Interviewer: The target is an HTH cro/C1-type domain-containing protein from Eubacteriales: MPKEQIVCRRLKGLMAENDITVQNLSKKMGISEELLEQKINGGCDWLFVETMFIVKEFGFSEVKEVFPELY

The starting antibody Fv is: VH: EVKLQESGPGLVAPSQSLSITCTVSGFSYIPYVDNWVRQPPGKGLEWLGMITYDGAEYYNSALKSRLSISKDNSKSQVFLKMNSLQTDDTARYYCARYESDPEQHLGTYWGQGTSVTVSS VL: DIELTQSPASLAVSLGQRATISCRASKSIKKGGGKRMFWYQQKPGQPPKLLIYLASKRASGVPDRFWGSGSGTDFTLNIHPVEEEDAATYYCQHPYDFRSTFGAGTKLEIK

What is the site like?

Designer: It has a hydrophobic stretch, including Leu47, Phe48, Val49, Met52 and Phe53, with charged residues nearby and Leu70 and Tyr71 at the chain's end. Target residues have no prefix; H: and L: mark the antibody's heavy and light chains, each numbered sequentially. All structures and outcomes here are computed, so experiments might disagree. The starting design, our first incumbent or running best, cannot be placed reliably on the target.

Interviewer: Any binding benefit from H:Y53D + H:Y58G + L:Y96L?

Designer: No predicted benefit, and no harm. A pose emerges with L:Leu96 against Tyr71, but in CDR-H2, H:Asp53 only grazes Phe53 and H:Gly58 makes no lasting contact. The incumbent stays.

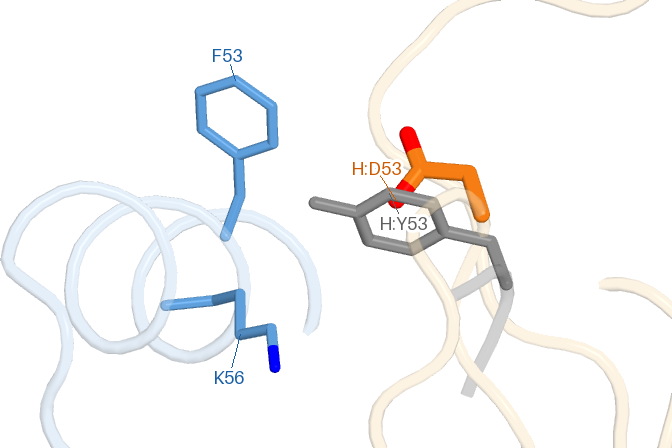
H:Y53D near Phe53 and Lys56, with the old side chain gray, the new one orange and target residues blue. Throughout, dashed lines are the polar contacts of just the one model drawn; the text goes by what most predictions agree on, which may be fewer bonds.

Interviewer: Is H:Q104Y + H:L106D + L:Y96W a gain-of-affinity step?

Designer: No, it reduces predicted affinity. These CDR3 mutations leave the antibody without a dependable pose, so contacts cannot explain the loss.

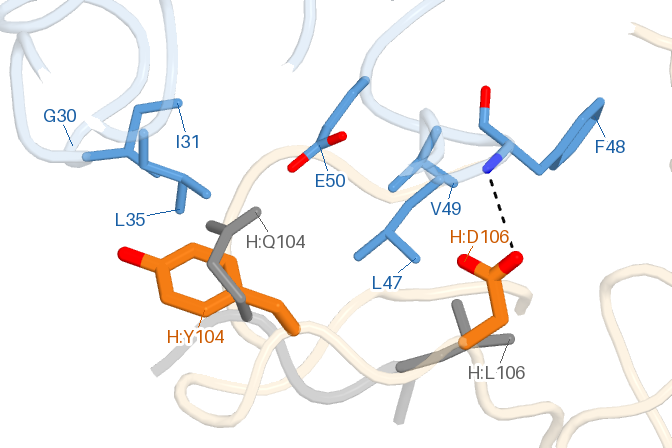
H:Q104Y + H:L106D with target residues including Leu35, Leu47, Val49 and Glu50.

Interviewer: Is L:Y53F + L:P95F tolerated without loss of affinity?

Designer: Yes, and predicted affinity even improves greatly, making this the incumbent. Framework residue L:Phe53 rests on Leu47, and L:Phe95 in CDR-L3 meets Phe48. Covering these hydrophobic neighbours plausibly anchors the previously unsettled antibody, though neither mutation is tested alone.

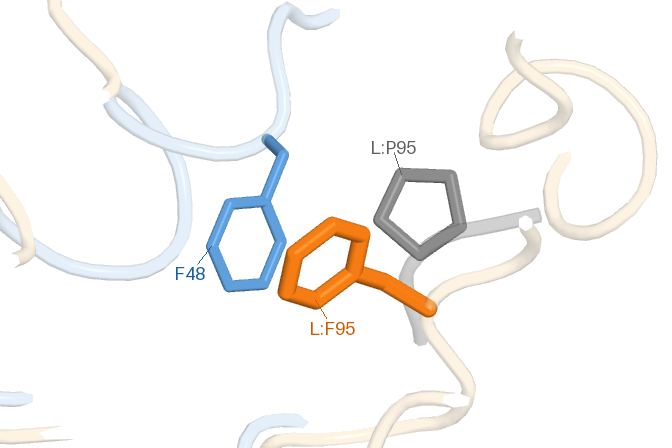
L:P95F beside Phe48.

Interviewer: Is H:Q104D + H:L106F + L:R36Q likely to hurt the interaction?

Designer: No, it is predicted to help, and it becomes the incumbent. H:Gln104 hydrogen-bonds to Lys39 and Glu50; H:Asp104 instead forms a salt bridge with Lys39 and stays against Leu35 and Leu47, despite Glu50's nearby negative charge. H:Phe106 reaches Leu47 and Val49, where leucine has no stable contact. L:Gln36 still touches Phe48, trading arginine's hydrogen bond to Thr51 for bonds to the Trp46 and Phe48 backbone. H:Tyr53 also gains a bond to Phe53's backbone. Any of these could contribute.

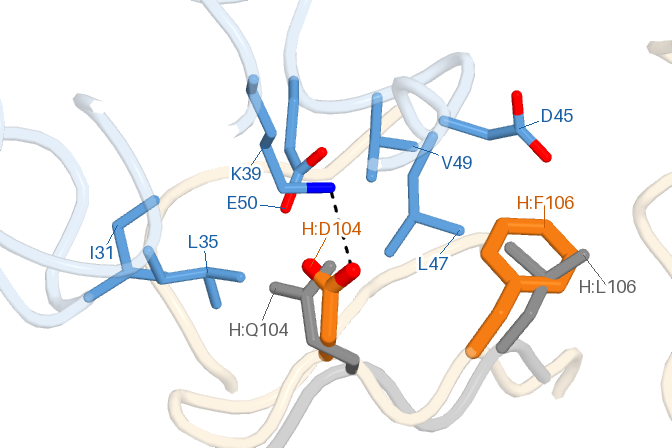
H:Q104D + H:L106F with Leu35, Lys39, Leu47, Val49 and Glu50.

Interviewer: Consider H:E99T + L:G33M. Does it raise, lower or preserve binding?

Designer: It preserves predicted binding, so the incumbent stays. H:Thr99 skims Val49, as glutamate does. L:Met33 lies against Leu70 and Tyr71 and makes a backbone hydrogen bond with Leu70, which glycine only brushes. The added contact brings no clear advantage.

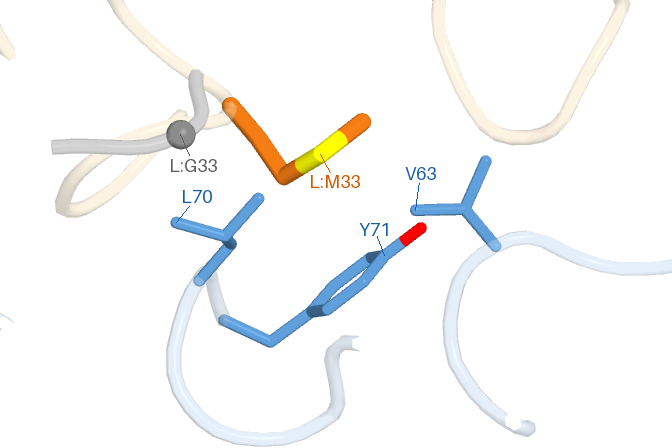
L:G33M with Val63, Leu70 and Tyr71.

Interviewer: Any binding benefit from H:Y58Q + H:S100P + L:Y96N?

Designer: None. It's a predicted liability. H:Pro100 sits more firmly on Val49 than serine does, but H:Tyr58's hydrogen bonds to Lys56 and the Ser61 backbone disappear, as does L:Tyr96's contact with Tyr71. The smaller amides apparently cannot replace the tyrosines' reach.

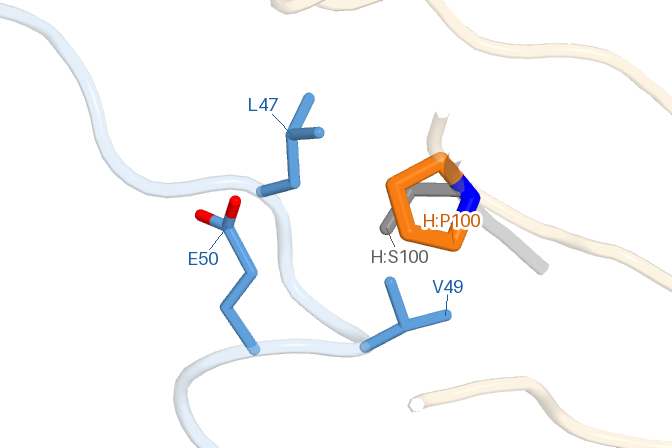
H:S100P with Leu47, Val49 and Glu50.

Interviewer: Does H:D54Y + L:D97R bring a gain in affinity?

Designer: No, modelled affinity falls. H:Tyr54 keeps the Lys56 contact, adding Phe53 and a hydrogen bond to Glu57. L:Arg97 avoids aspartate's like-charge pairing with Glu62, but lands beside positive Lys64 and loses backbone-mediated hydrogen bonds with Val63 and Tyr71. That may outweigh the additions.

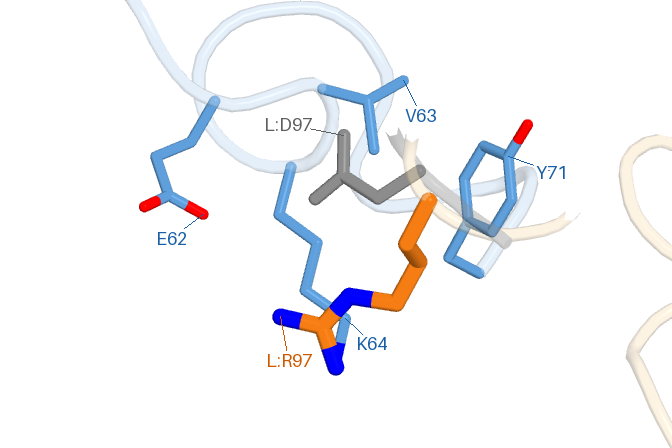
L:D97R with Glu62, Val63, Lys64 and Tyr71.

Interviewer: Is H:E99T + L:F53Y tolerated without loss of affinity?

Designer: Yes, and computed affinity even improves, so both are carried forward. H:Thr99 still just grazes Val49, and the restored L:Tyr53 covers Leu47 as phenylalanine does. H:Pro31 gains contact with Phe53, but that also happens in the neutral step containing H:E99T, so the contacts don't explain the gain.

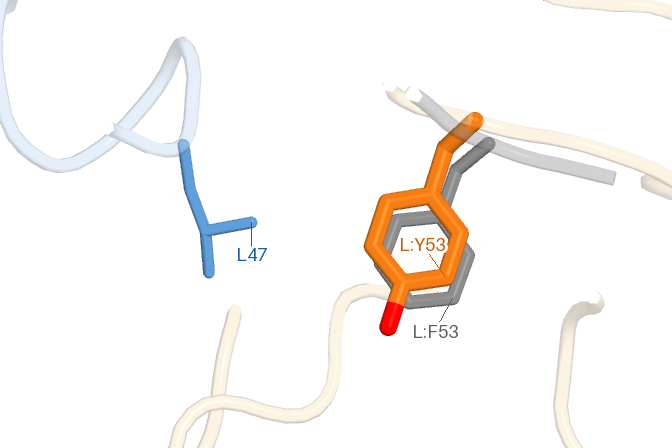
L:F53Y beside Leu47.

Interviewer: Would H:Y98V + L:D97W be likely to hurt the interaction?

Designer: Yes, the predicted damage is large. H:Val98 meets Phe48, whereas tyrosine only brushes Val49. L:Trp97 touches Val63 and Tyr71 but lacks aspartate's hydrogen bonds to them, and H:Tyr53 and H:Tyr58 lose their bonds to the target backbone. Hydrophobic contact seems a poor substitute for that network.

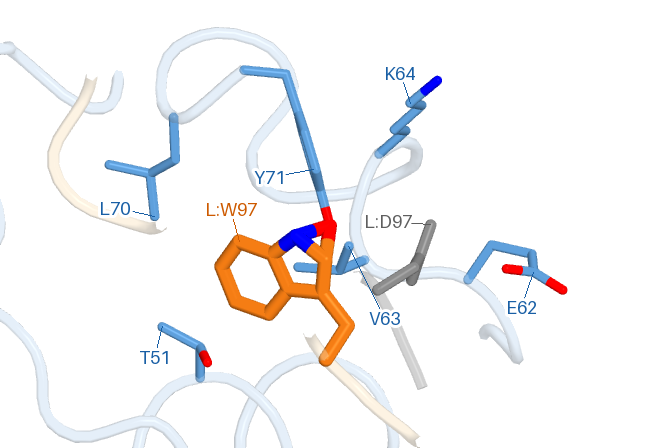
L:D97W with Glu62, Val63, Lys64 and Tyr71 among its neighbours.

Interviewer: Take H:Y53L + H:T99N + L:F98L. Is binding raised, lowered or preserved?

Designer: Lowered, in the prediction. H:Tyr53 spans Met52, Phe53 and Lys56 and hydrogen-bonds to Glu57 and Phe53's backbone; leucine scarcely reaches Phe53. L:Leu98 keeps Met52, Glu62 and Val63 but gives up Phe48, Val55 and Ser61. H:Asn99 loses a faint Val49 contact. Removing the rings probably leaves this surface underfilled.

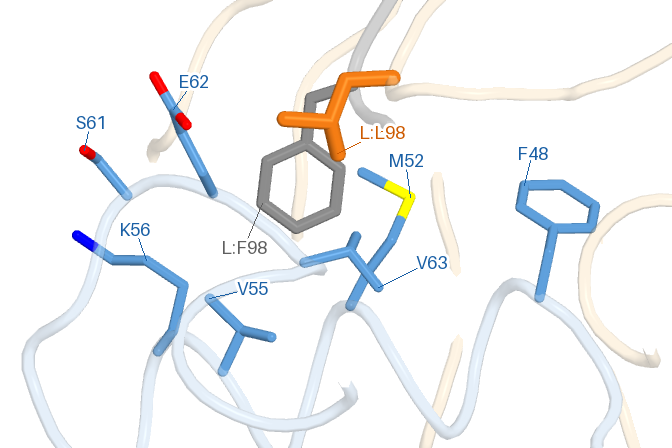
L:F98L with Phe48, Met52, Val55 and Val63 among the residues shown.

Interviewer: Any binding benefit from H:Y32D + H:T52R + L:G33T?

Designer: None. It's a major predicted liability. H:Asp32 loses tyrosine's light touch on Val49 and Met52. H:Arg52 leaves threonine's place on Met52 for Lys56, possibly an awkward partner for another positive residue. L:Thr33 keeps the backbone bond to Leu70 and adds packing on Leu70 and Tyr71. No single culprit is isolated.

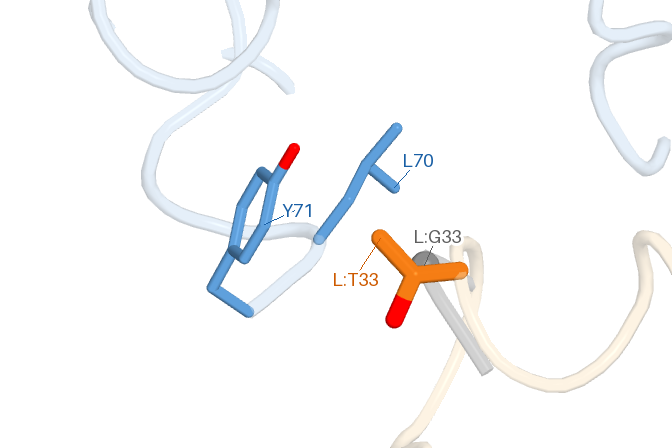
L:G33T with Leu70 and Tyr71.

Interviewer: Is H:D104L + L:F98Y a gain-of-affinity step?

Designer: No, it reduces computed affinity. H:Leu104 loses the Lys39 salt bridge along with the Leu35 and Leu47 contacts. L:Tyr98 gains a hydrogen bond to Val63's backbone but leaves Phe48, Val55 and Ser61, suggesting that the hydroxyl shifts the ring.

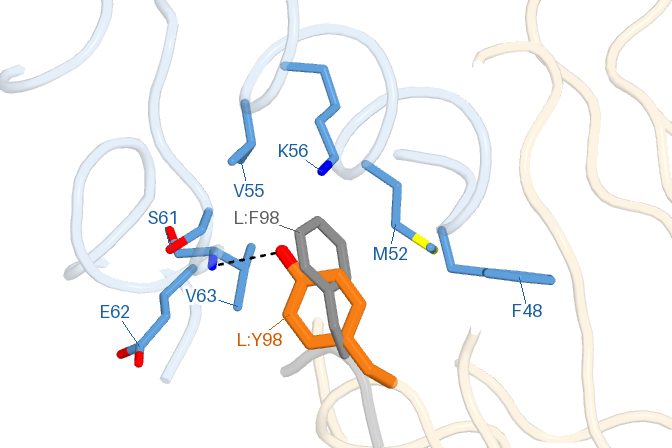
L:F98Y amid Phe48, Val55, Ser61 and Val63.

Interviewer: Is H:Y98R + L:K35R + L:L54Y tolerated without loss of affinity?

Designer: No, predicted affinity drops sharply, and no reliable pose remains. In the incumbent, L:Lys35 forms a salt bridge with Asp45, L:Leu54 lies against Asp45 and Leu47, and H:Tyr98 skims Val49. Larger light-chain residues might crowd Asp45, but without a pose that is conjecture.

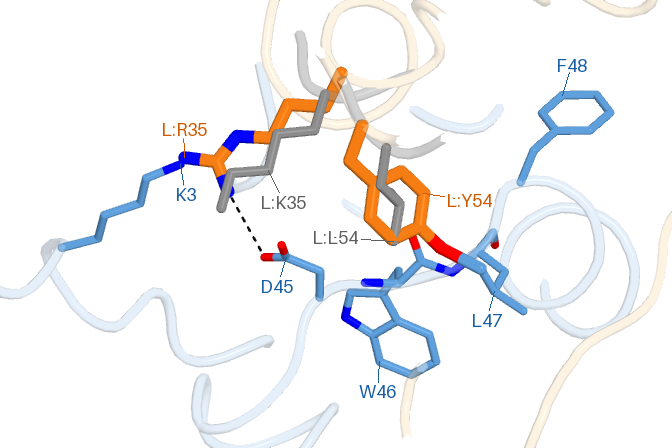
L:L54Y + L:K35R with Lys3, Asp45, Trp46, Leu47 and Phe48.

Interviewer: Is H:P102E + L:L54V likely to hurt the interaction?

Designer: Yes, it is expected to. H:Glu102, like proline, hardly reaches Gly30 and Ile31. L:Val54 only brushes Asp45 and Leu47, suggesting it is too short to replace leucine. H:Tyr53 and H:Tyr58 also lose hydrogen bonds, although H:Asp54 gains a salt bridge with Lys56.

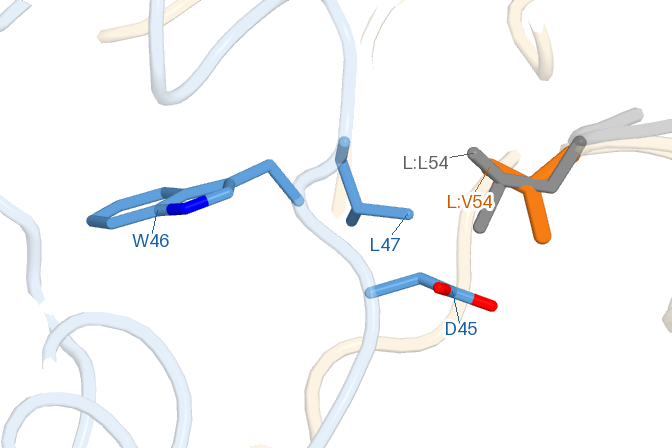
L:L54V with Asp45, Trp46 and Leu47.

Interviewer: Consider H:D54S + L:F98W. Does it raise, lower or preserve binding?

Designer: It lowers modelled binding. H:Ser54 touches Lys56 as aspartate does. L:Trp98 hydrogen-bonds to Ser61's backbone but loses Phe48 and Val55, so the larger ring seems unable to sit where phenylalanine does.

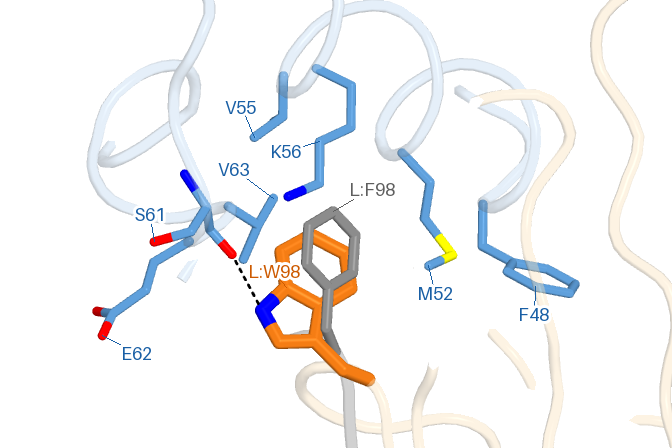
L:F98W amid Phe48, Met52, Val55 and Ser61.

Interviewer: Any binding benefit from H:I30E + H:Y53F?

Designer: No benefit and no harm are predicted, so the incumbent stays. H:Glu30 keeps isoleucine's contact with target Phe53. H:Phe53 loses tyrosine's hydrogen bonds yet still covers the target's Met52, Phe53 and Lys56, implying that the ring matters more than the hydroxyl.

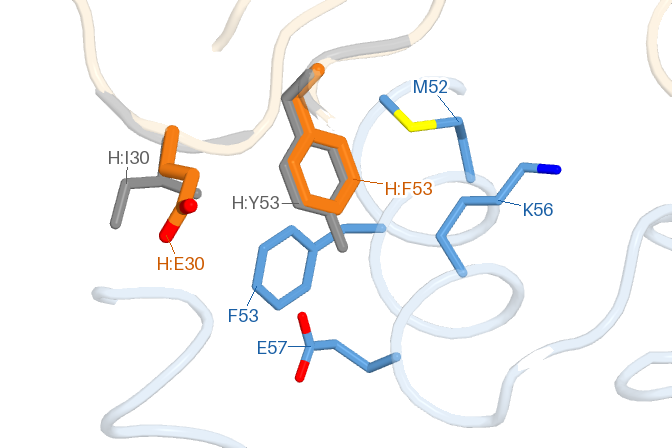
H:Y53F + H:I30E with target Met52, Phe53, Lys56 and Glu57.

Interviewer: Does L:F38I + L:F98L bring a gain in affinity?

Designer: No, predicted affinity falls steeply. L:Leu98 retains only Met52 and Val63, and heavy-chain contacts around Phe48 and Met52 rearrange. L:Ile38 grazes Phe48 much as phenylalanine does, so any cost from that mutation may be indirect.

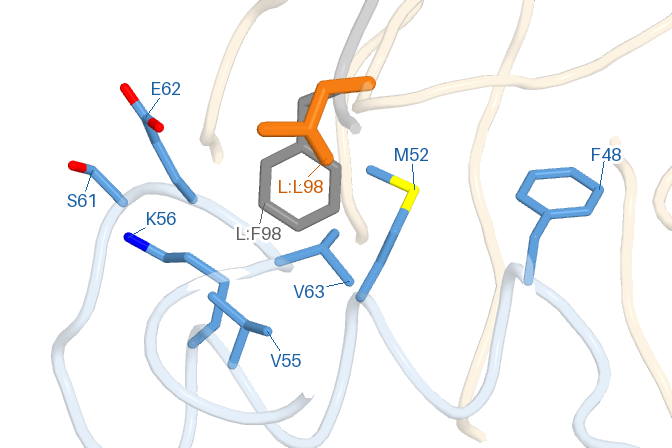
L:F98L with Phe48, Met52, Val55, Ser61, Glu62 and Val63.

Interviewer: Which design is best overall?

Designer: The one carrying H:E99T + H:Q104D + H:L106F + L:R36Q + L:P95F. It has a confidently modelled interface and is predicted to bind far better than the start: VH: EVKLQESGPGLVAPSQSLSITCTVSGFSYIPYVDNWVRQPPGKGLEWLGMITYDGAEYYNSALKSRLSISKDNSKSQVFLKMNSLQTDDTARYYCARYTSDPEDHFGTYWGQGTSVTVSS VL: DIELTQSPASLAVSLGQRATISCRASKSIKKGGGKQMFWYQQKPGQPPKLLIYLASKRASGVPDRFWGSGSGTDFTLNIHPVEEEDAATYYCQHFYDFRSTFGAGTKLEIK

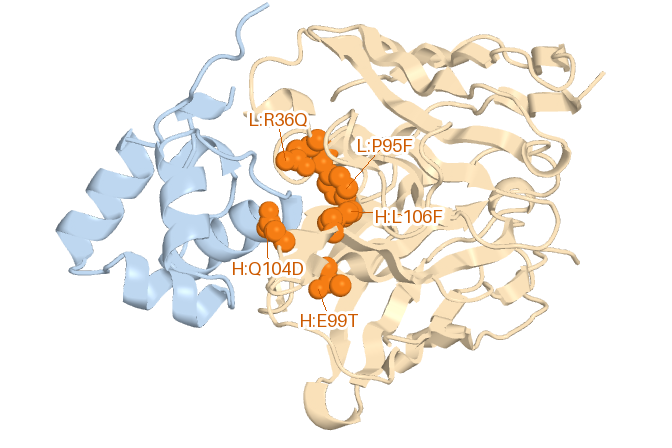
The final complex, with the target pale blue, the binder pale orange and side chains that differ from the start as orange spheres.

Interviewer: What does this target want from a binder?

Designer: The predictions favor hydrophobic cover over Leu47, Phe48 and Val49, supplied by L:Phe95, H:Phe106, L:Tyr53 and L:Leu54. They also favor L:Phe98 reaching Phe48 and Val55, and a tyrosine or phenylalanine at H:53 across Met52, Phe53 and Lys56.

Around that core, they favor matched polar partners: H:Asp104 for Lys39, L:Lys35 for Asp45, and hydrogen bonds to the target backbone from L:Gln36, L:Asp97 and H:Tyr58.

They argue against leucine, tyrosine or tryptophan at L:98, arginine or tryptophan at L:97, and valine or tyrosine at L:54. Because the mutations come in groups, these preferences are inferences, but steps that add new contacts while giving up several established ones repeatedly fare worse.